Client: A phenylalanine on one of the target's strands sits between two helices of my 72-residue minibinder. The target is a putative pre-16S rRNA nuclease from Flavobacteriales.

Target sequence: MGKCLGIDFGLKRTGISISDETNKIAFPLKTVKSDSLINEIHNINKTEAIEKIIIGKPYDLKGNLLNIETNIISLVKLLKNKFPNILVNRIDERFTSKIAKQTILDSGIGKMKRRSKENIDKISATLILQSYLKKNNYD

Starting binder: DDDDDDDDAFVIAFALQFQEALQRGEDLEEFVRDVRRGLREFFREFGLVGRSRRIFRRLLRVFRRIRRRLRQ

Predicted structure:
């Protein structure tokens, strides 16, 4: 059984997460420049057997899709072309992002370097992937 | 220093997941076991068992603080 990648796509930076071998737990992996994303996925797939890529749907809290969705649709087409054996799935991320922000503000973890945009992107990608894994329990 | 920044990403990500599991009444002991196993798997390939243990010790302290805070 292959692993899953989680993607928090942005115009400049993209956060990437990866699942464990049992597809139960998501881990932050790296943050990359968005224009290098396909190459980075290729490099990851060389050493990990990737089965699925999970990409969030960019809703605002009112339920409206953000404009970046057009860029994500293009990314999905490119991923399917370049990696025909990897499934690409979408998941609603609006509540995951809200919960993450609220928890960081409420916890003592705020002394960590949460202002690092790269860490925030990795954490967001991890939450997206974990939400998918819970809904689609592989056990 | 860069390893410490990456460790923070692990700690924050799992702390958020632990808090959600606690609030939803999920099996916290199973979650903690899965995190420990997953960290060992993730870092074993690179020979970084010490880093895995260090991150997990930090997580246990953070999990205790979250549990105490949400009891109130």
């Amino acid at each position: 059984m292959g692993k899953c990648l989680g993607i928090d796509f942005g115009l400049k930076r993209t956060g990437i997460s990866i699942s464990d071998e049992t597809n139960k737990i998501a881990f932050p992996l790296k943050t990359v420049k968005s224009d290098s994303l396909i190459n980075e996925i290729h490099n990851i797939n060389k050493t990990e057997a990737i089965e699925k890529i999970i990409i969030g749907k960019p809703y605002d809290l009112k339920g409206n899709l953000l404009n970046i969705e057009t860029n994500i649709i293009s990314l999905v087409k490119l991923l399917k072309n370049k990696f025909p054996n990897i499934l690409v799935n979408r998941i609603d991320e609006r509540f995951t992002s809200k919960i993450a922000k609220q928890t960081i503000l409420d916890s003592g973890i705020g002394k960590m370097k949460r202002r690092s945009k790269e860490n925030i992107d990795k954490i967001s990608a991890t939450l997206i992937l974990q939400s998918y894994l819970k809904k689609n329990n592989y056990d | 220093d860069d390893d410490d920044d990456d460790d923070d990403a692990f700690v924050i990500a799992f702390a958020l997941q632990f808090q959600e599991a606690l609030q939803r009444g999920e099996d916290l002991e199973e979650f903690v076991r899965d995190v420990r196993r997953g960290l060992r798997e993730f870092f074993r390939e690179f020979g970084l068992v010490g880093r895995s243990r260090r991150i997990f010790r930090r997580l246990l302290r953070v999990f205790r603080r979250i549990r105490r805070r949400l009891r109130q």

Consultant: That is the target's Phe27, met by your Phe10 and Phe14 from helix 1 and Leu39 from helix 2. Helix 1 also lies against the target's helices, and helix 3 reaches its Asp106 and Ile109. Every structure and effect here is computed, not measured.

Client: Would swapping the starting design for the L16I variant improve our hit?

Consultant: Yes, a predicted improvement, making it the incumbent, our best so far. In helix 1, residue 16 keeps the target's Ala100 and Leu127 and trades Thr103 for Ile104. Branching nearer the backbone may suit this hydrophobic patch.

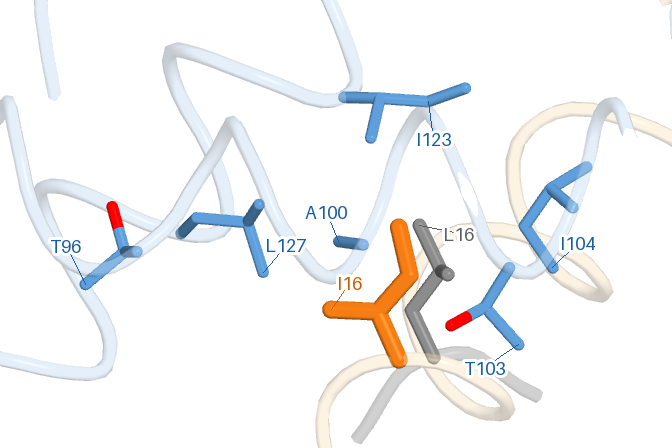
L16I near target Ala100, Ile104 and Leu127, with the old side chain gray, the new one orange and target residues blue. The close-ups each come from a single predicted structure, whose polar contacts are dashed; the description keeps to bonds found in a majority of the models.

Client: In which direction do A9V and Q19R push binding?

Consultant: Upward, as predicted, so both carry forward. Valine puts more hydrophobic bulk against the same target residues, Pro28 and Asn119. Arg19 forms a salt bridge with target Asp106, where glutamine had no stable partner. Either mutation could be responsible.

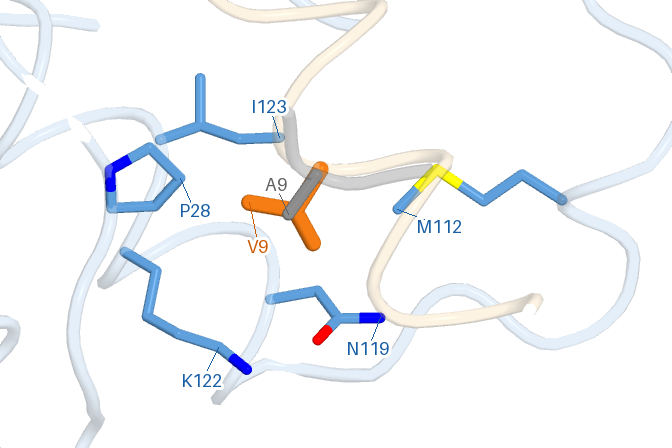
A9V near target Pro28 and Asn119.

Client: Are A15Q and I66S together enhancing, neutral or detrimental?

Consultant: Neutral in the predictions, so the incumbent stands. Gln15 rests on target Thr103, which alanine only grazed, but Ser66 in helix 3 gives up target Ser107, and the binder's Arg19 loses its bridge. Gains and losses may cancel.

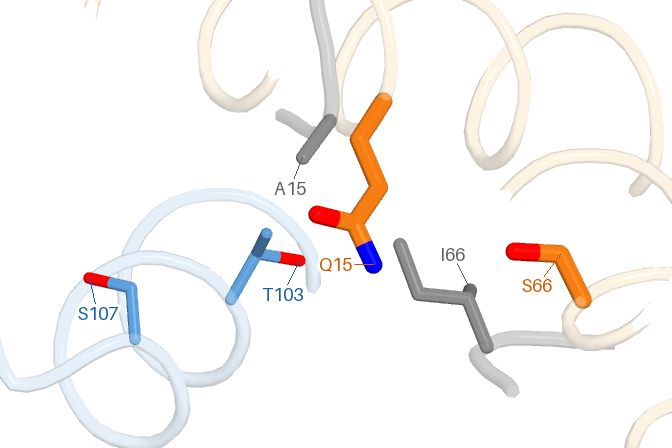
A15Q and I66S near target Thr103 and Ser107.

Client: F14H with A15L: keep or toss?

Consultant: Toss; predicted binding worsens sharply. His14 keeps target Phe27 and hydrogen-bonds to the Ala26 backbone, but loses Ile25. Leu15 gains target Thr103 and Ser107 while helix 3 sheds contacts. A polar ring may suit that greasy spot poorly, though leucine could also be crowding helix 3.

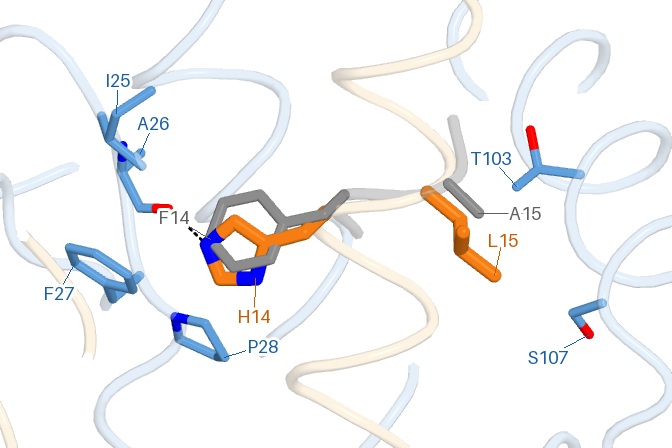
F14H and A15L near target Ile25, Phe27, Thr103 and Ser107.

Client: Do E41R and F42L give better affinity than the incumbent has?

Consultant: No, poorer predicted affinity. In helix 2, Arg41 turns a like-charge pairing with target Glu21 into a salt bridge. Leu42, however, loses target Leu29 and hardly reaches Phe27. The lost ring plausibly outweighs the better charge match.

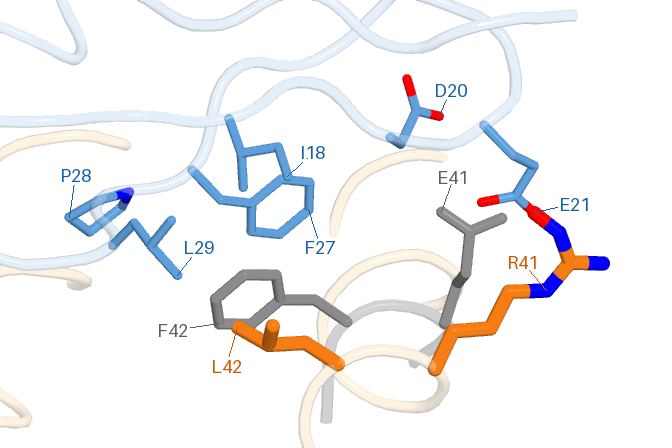
E41R and F42L near target Glu21, Phe27 and Leu29.

Client: Does D5S enhance binding?

Consultant: No, modelled binding is essentially unaltered. Asp5, early in helix 1, only brushes target Asn119, and serine finds no lasting partner, so little seems at stake.

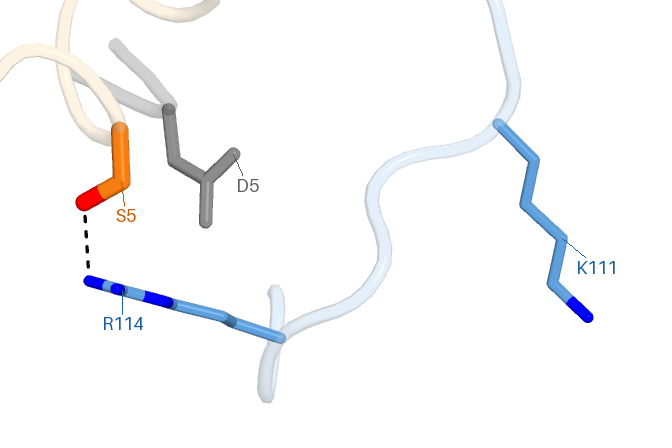
D5S near target Lys111 and Arg114.

Client: Would a variant with F10A and I16L improve on the incumbent?

Consultant: No, a predicted setback. Ala10 loses target Phe27 and most of its hold on Pro28. Leu16 touches target Ile99 in place of Phe95 and undoes an earlier gain, so the cost cannot be pinned on the missing ring alone.

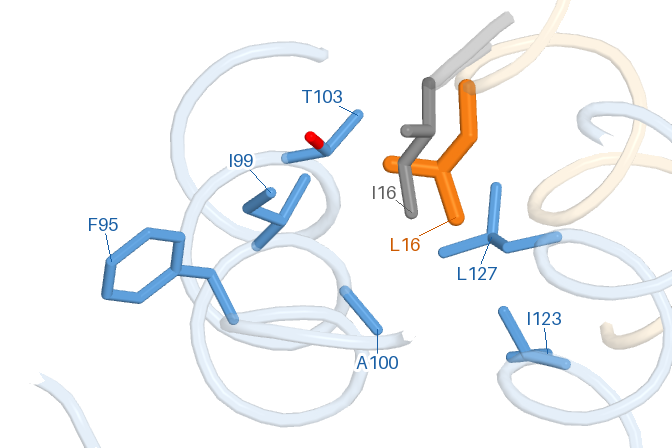
I16L near target Phe95, Ile99, Thr103 and Leu127.

Client: Which way do F10Y, E41Y and E45Y push binding?

Consultant: Downward, by prediction. Tyr10 keeps target Pro28 but loses Phe27. In helix 2, Tyr41 and Tyr45 remove like-charge pairings with target Asp20, Glu21 and Glu48, but Tyr41 also forfeits a hydrogen bond to the Glu21 backbone. Relieving repulsion apparently fails to cover the losses.

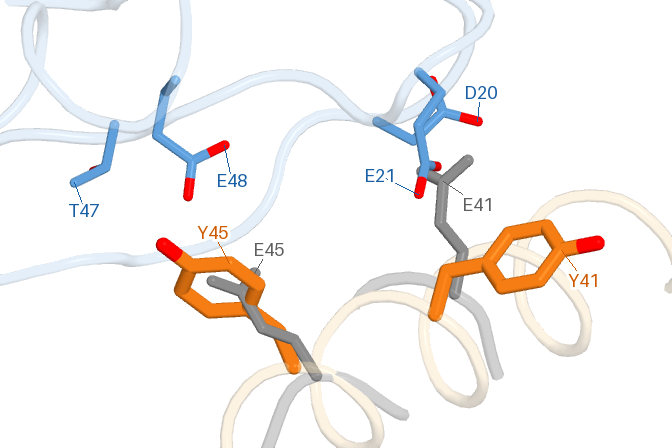
E41Y and E45Y near target Asp20, Glu21, Thr47 and Glu48.

Client: How would you classify I12L, Q17L and E45R together?

Consultant: Enhancing, as modelled; all join the incumbent. Leu12 keeps target Met112 and Ile123 while releasing Ile109. Leu17 offers target Leu127 and Gln130 a nonpolar surface in glutamine's place. Arg45 replaces repulsion from target Glu48 with a salt bridge. Their separate shares are unknown.

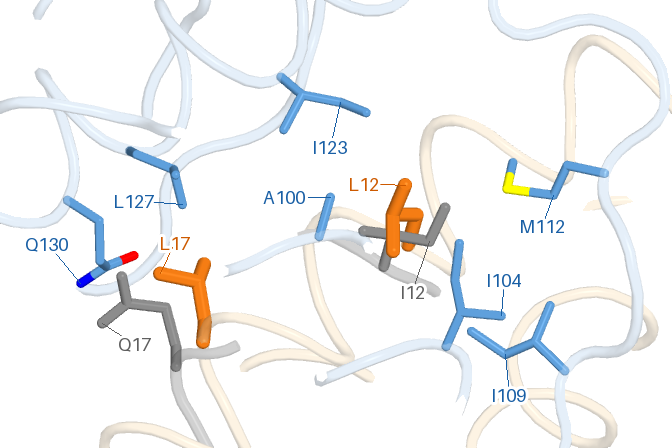
I12L and Q17L near target Met112, Ile123, Leu127 and Gln130.

Client: Keep or toss R24E with V32I?

Consultant: Toss; computed binding worsens. At the end of helix 1, Glu24 bridges to target Lys134, where arginine faced a like charge. Residue 32 in helix 2 has no steady target contact either way. These contacts don't explain the drop, though the binder's Arg19, Glu30 and Arg65 lose contacts elsewhere.

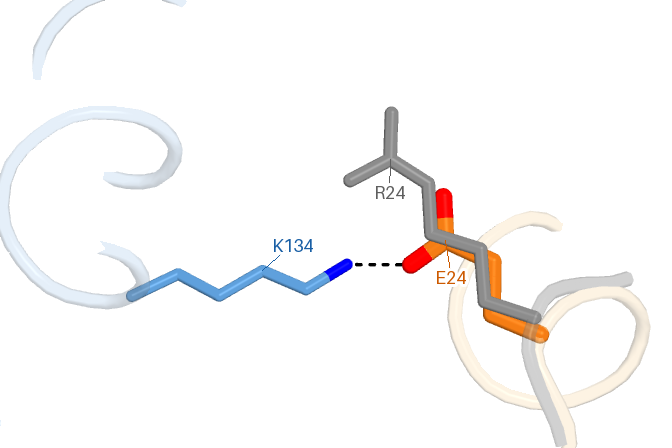
R24E near target Lys134.

Client: Do L39F and R69E give better affinity?

Consultant: No, about equal predicted affinity. Phe39 leans on target Phe27 as leucine did. Glu69 in helix 3 abandons target Asp106 and the Leu105 backbone, so those contacts look dispensable, unless the new ring compensates.

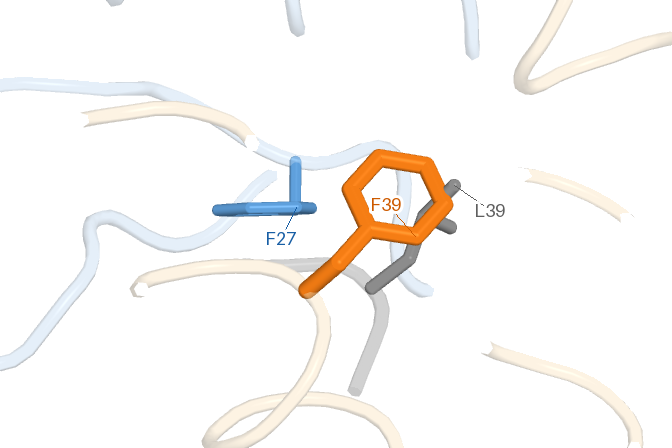
L39F near target Phe27.

Client: Does the variant with V35L and G38F enhance binding?

Consultant: No, it greatly reduces predicted binding. Where glycine left room in helix 2, Phe38 presses on target Asp20, Ile25 and Phe27. Leu35 retains little of valine's contact with target Ile25, and the binder's Phe31 loses it altogether. The added bulk probably wedges the helix away.

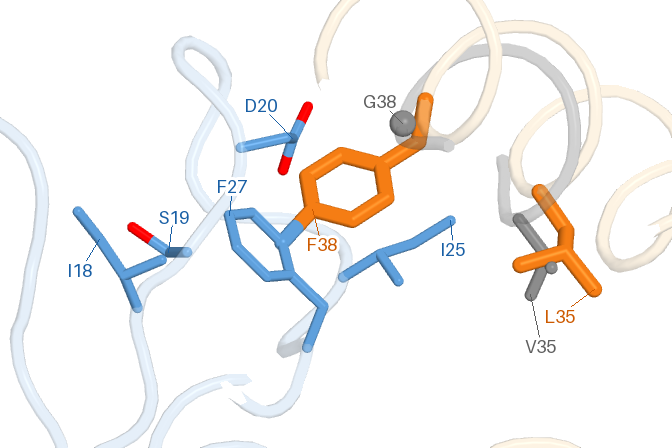
V35L and G38F near target Asp20, Ile25 and Phe27.

Client: Would swapping the incumbent for F46Y improve our hit?

Consultant: No, the predicted change is lateral. Phe46, at the end of helix 2, has no consistent target contact here, and tyrosine merely skims target Leu29, leaving the hydroxyl little apparent use.

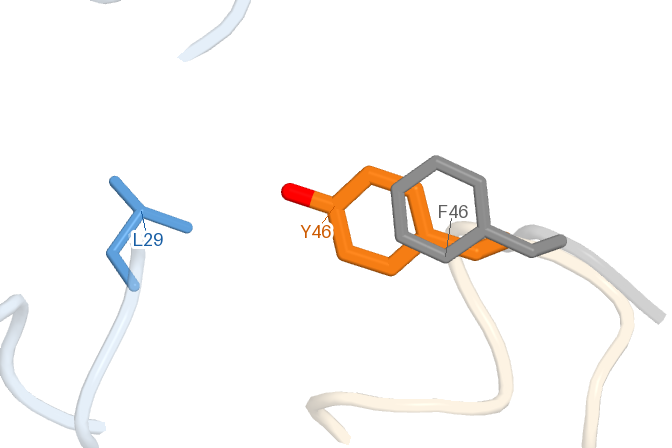
F46Y near target Leu29.

Client: Where do F14M and R65Y take binding?

Consultant: Nowhere; the prediction stays put. Met14 preserves phenylalanine's contacts with target Ile25 and Phe27, suggesting hydrophobic bulk matters more there than a ring. Tyr65 in helix 3 loses target Ser107 without evident net cost.

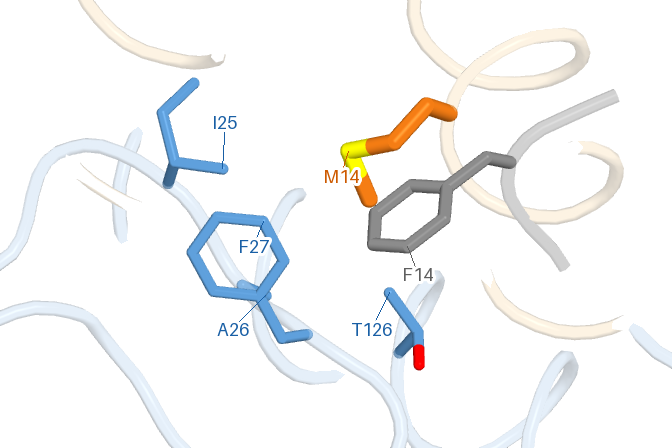
F14M near target Ile25 and Phe27.

Client: D5E with L48D: enhancing, neutral or detrimental?

Consultant: Enhancing in the predictions, and both carry forward. Glu5 brushes target Lys113 as well as Asn119, while binder residue 48, in a loop, has no steady partner before or after. That explains little. The gain may be indirect, since the binder's Arg45 gains the target's Thr47 backbone and Phe46 gains its Leu29.

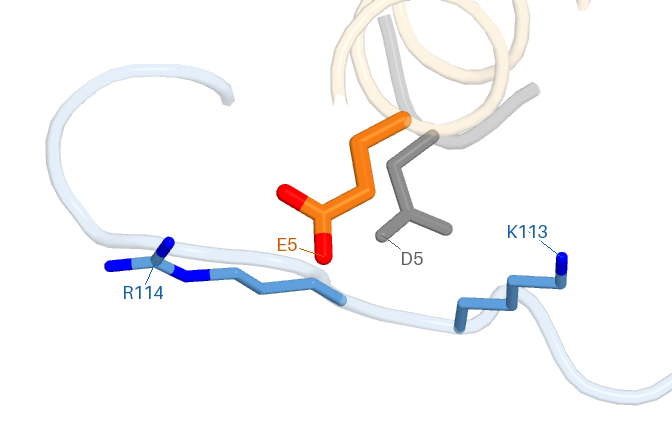
D5E near target Lys113 and Arg114.

Client: D6L with L39V: keep or toss?

Consultant: Toss; modelled binding worsens. Leu6 cannot replace aspartate's salt bridge to target Lys122, and the shorter Val39 scarcely reaches target Phe27. Either loss could account for it.

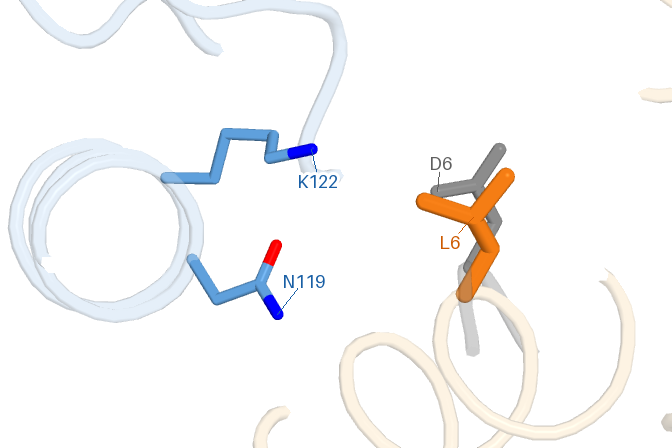
D6L near target Asn119 and Lys122.

Client: Do E20R, E30R and F46Y give better affinity?

Consultant: No, predicted affinity is about equal. Arg20 in helix 1 turns repulsion from target Glu93 into a salt bridge, and Tyr46 keeps target Leu29 while hydrogen-bonding to Glu48. Arg30 in helix 2 drops a faint contact with target Lys24. Water may compete for the new polar pairings, limiting their value.

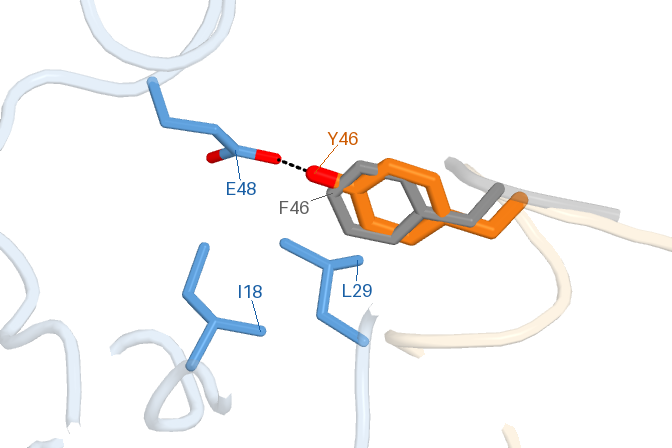
F46Y near target Leu29 and Glu48.

Client: Do E26T, E41D and R45A enhance binding?

Consultant: No, they reduce computed binding. Thr26, in the binder's first loop, loses the bridge to target Lys134. Asp41 no longer reaches target Glu21, and Ala45 surrenders target Thr47 and Glu48. All are shorter, so reach may matter, although none is tested alone.

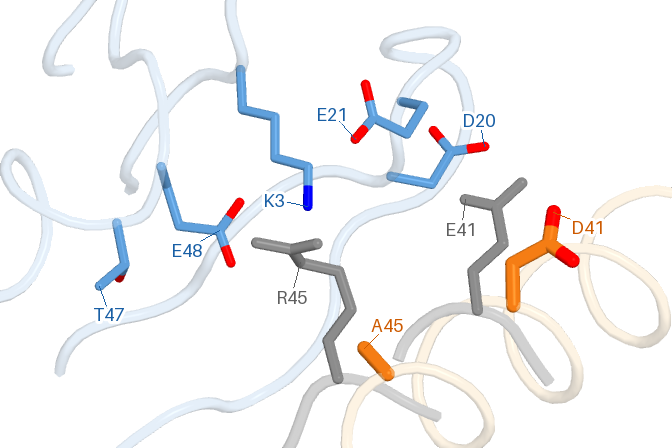
E41D and R45A near target Glu21, Thr47 and Glu48.

Client: Would swapping the incumbent for F42A improve our hit?

Consultant: No, a predicted setback. Phe42 covers target Ile18, Phe27 and Leu29, while alanine reaches none, and the binder's Arg45 loses its bonds to target Thr47 and Glu48. This lone mutation shows the ring contributes, perhaps partly by seating helix 2.

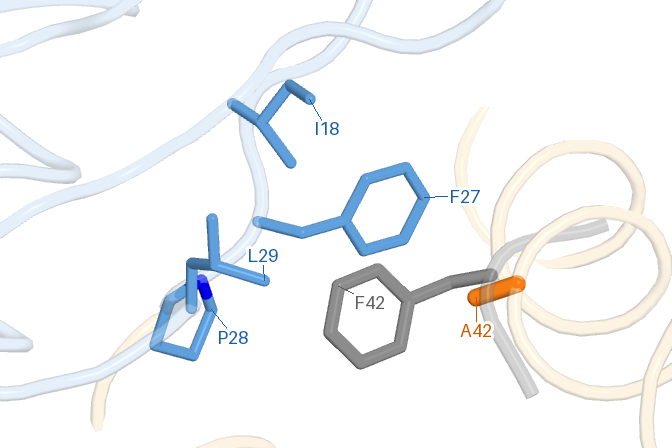
F42A near target Ile18, Phe27 and Leu29.

Client: Which design comes out best overall?

Consultant: The incumbent carrying D5E, A9V, I12L, L16I, Q17L, Q19R, E45R and L48D. It is predicted to bind far better than the start, with a confidently modelled interface.

Final binder: DDDDEDDDVFVLAFAILFREALQRGEDLEEFVRDVRRGLREFFRRFGDVGRSRRIFRRLLRVFRRIRRRLRQ

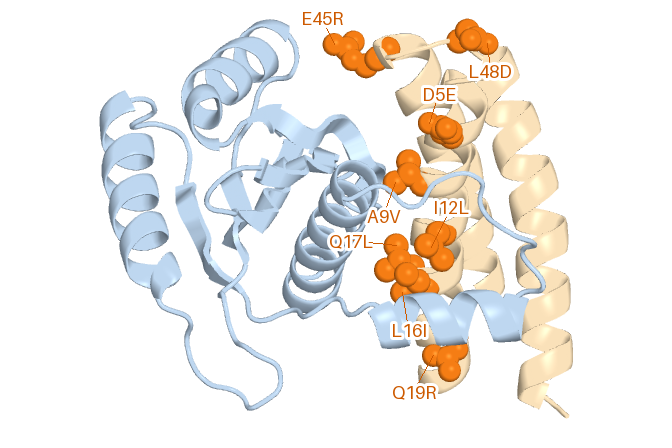
The final complex, with the target pale blue, the binder pale orange and side chains that differ from the start as orange spheres.

Client: So what does this target want from a binder?

Consultant: The predictions favor hydrophobic cover around its Ile25, Phe27, Pro28 and Leu29: phenylalanine at binder positions 10 and 42, phenylalanine or methionine at 14, and leucine or phenylalanine at 39. Against the target's helices they favor Val9, Leu12, Ile16 and Leu17. Around the rim, they favor binder Asp6, Arg19, Glu26 and Arg45, facing target Lys122, Asp106, Lys134 and Glu48 respectively. The evidence is cleanest for Ile16 and Phe42, since most other mutations come in groups.

They weigh against enlarging the binder's Val35 and Gly38 together, against histidine at 14 paired with leucine at 15, and against shrinking the side chains around target Phe27. A new salt bridge is no guarantee of predicted gain, so preserve the hydrophobic fit before tuning charges.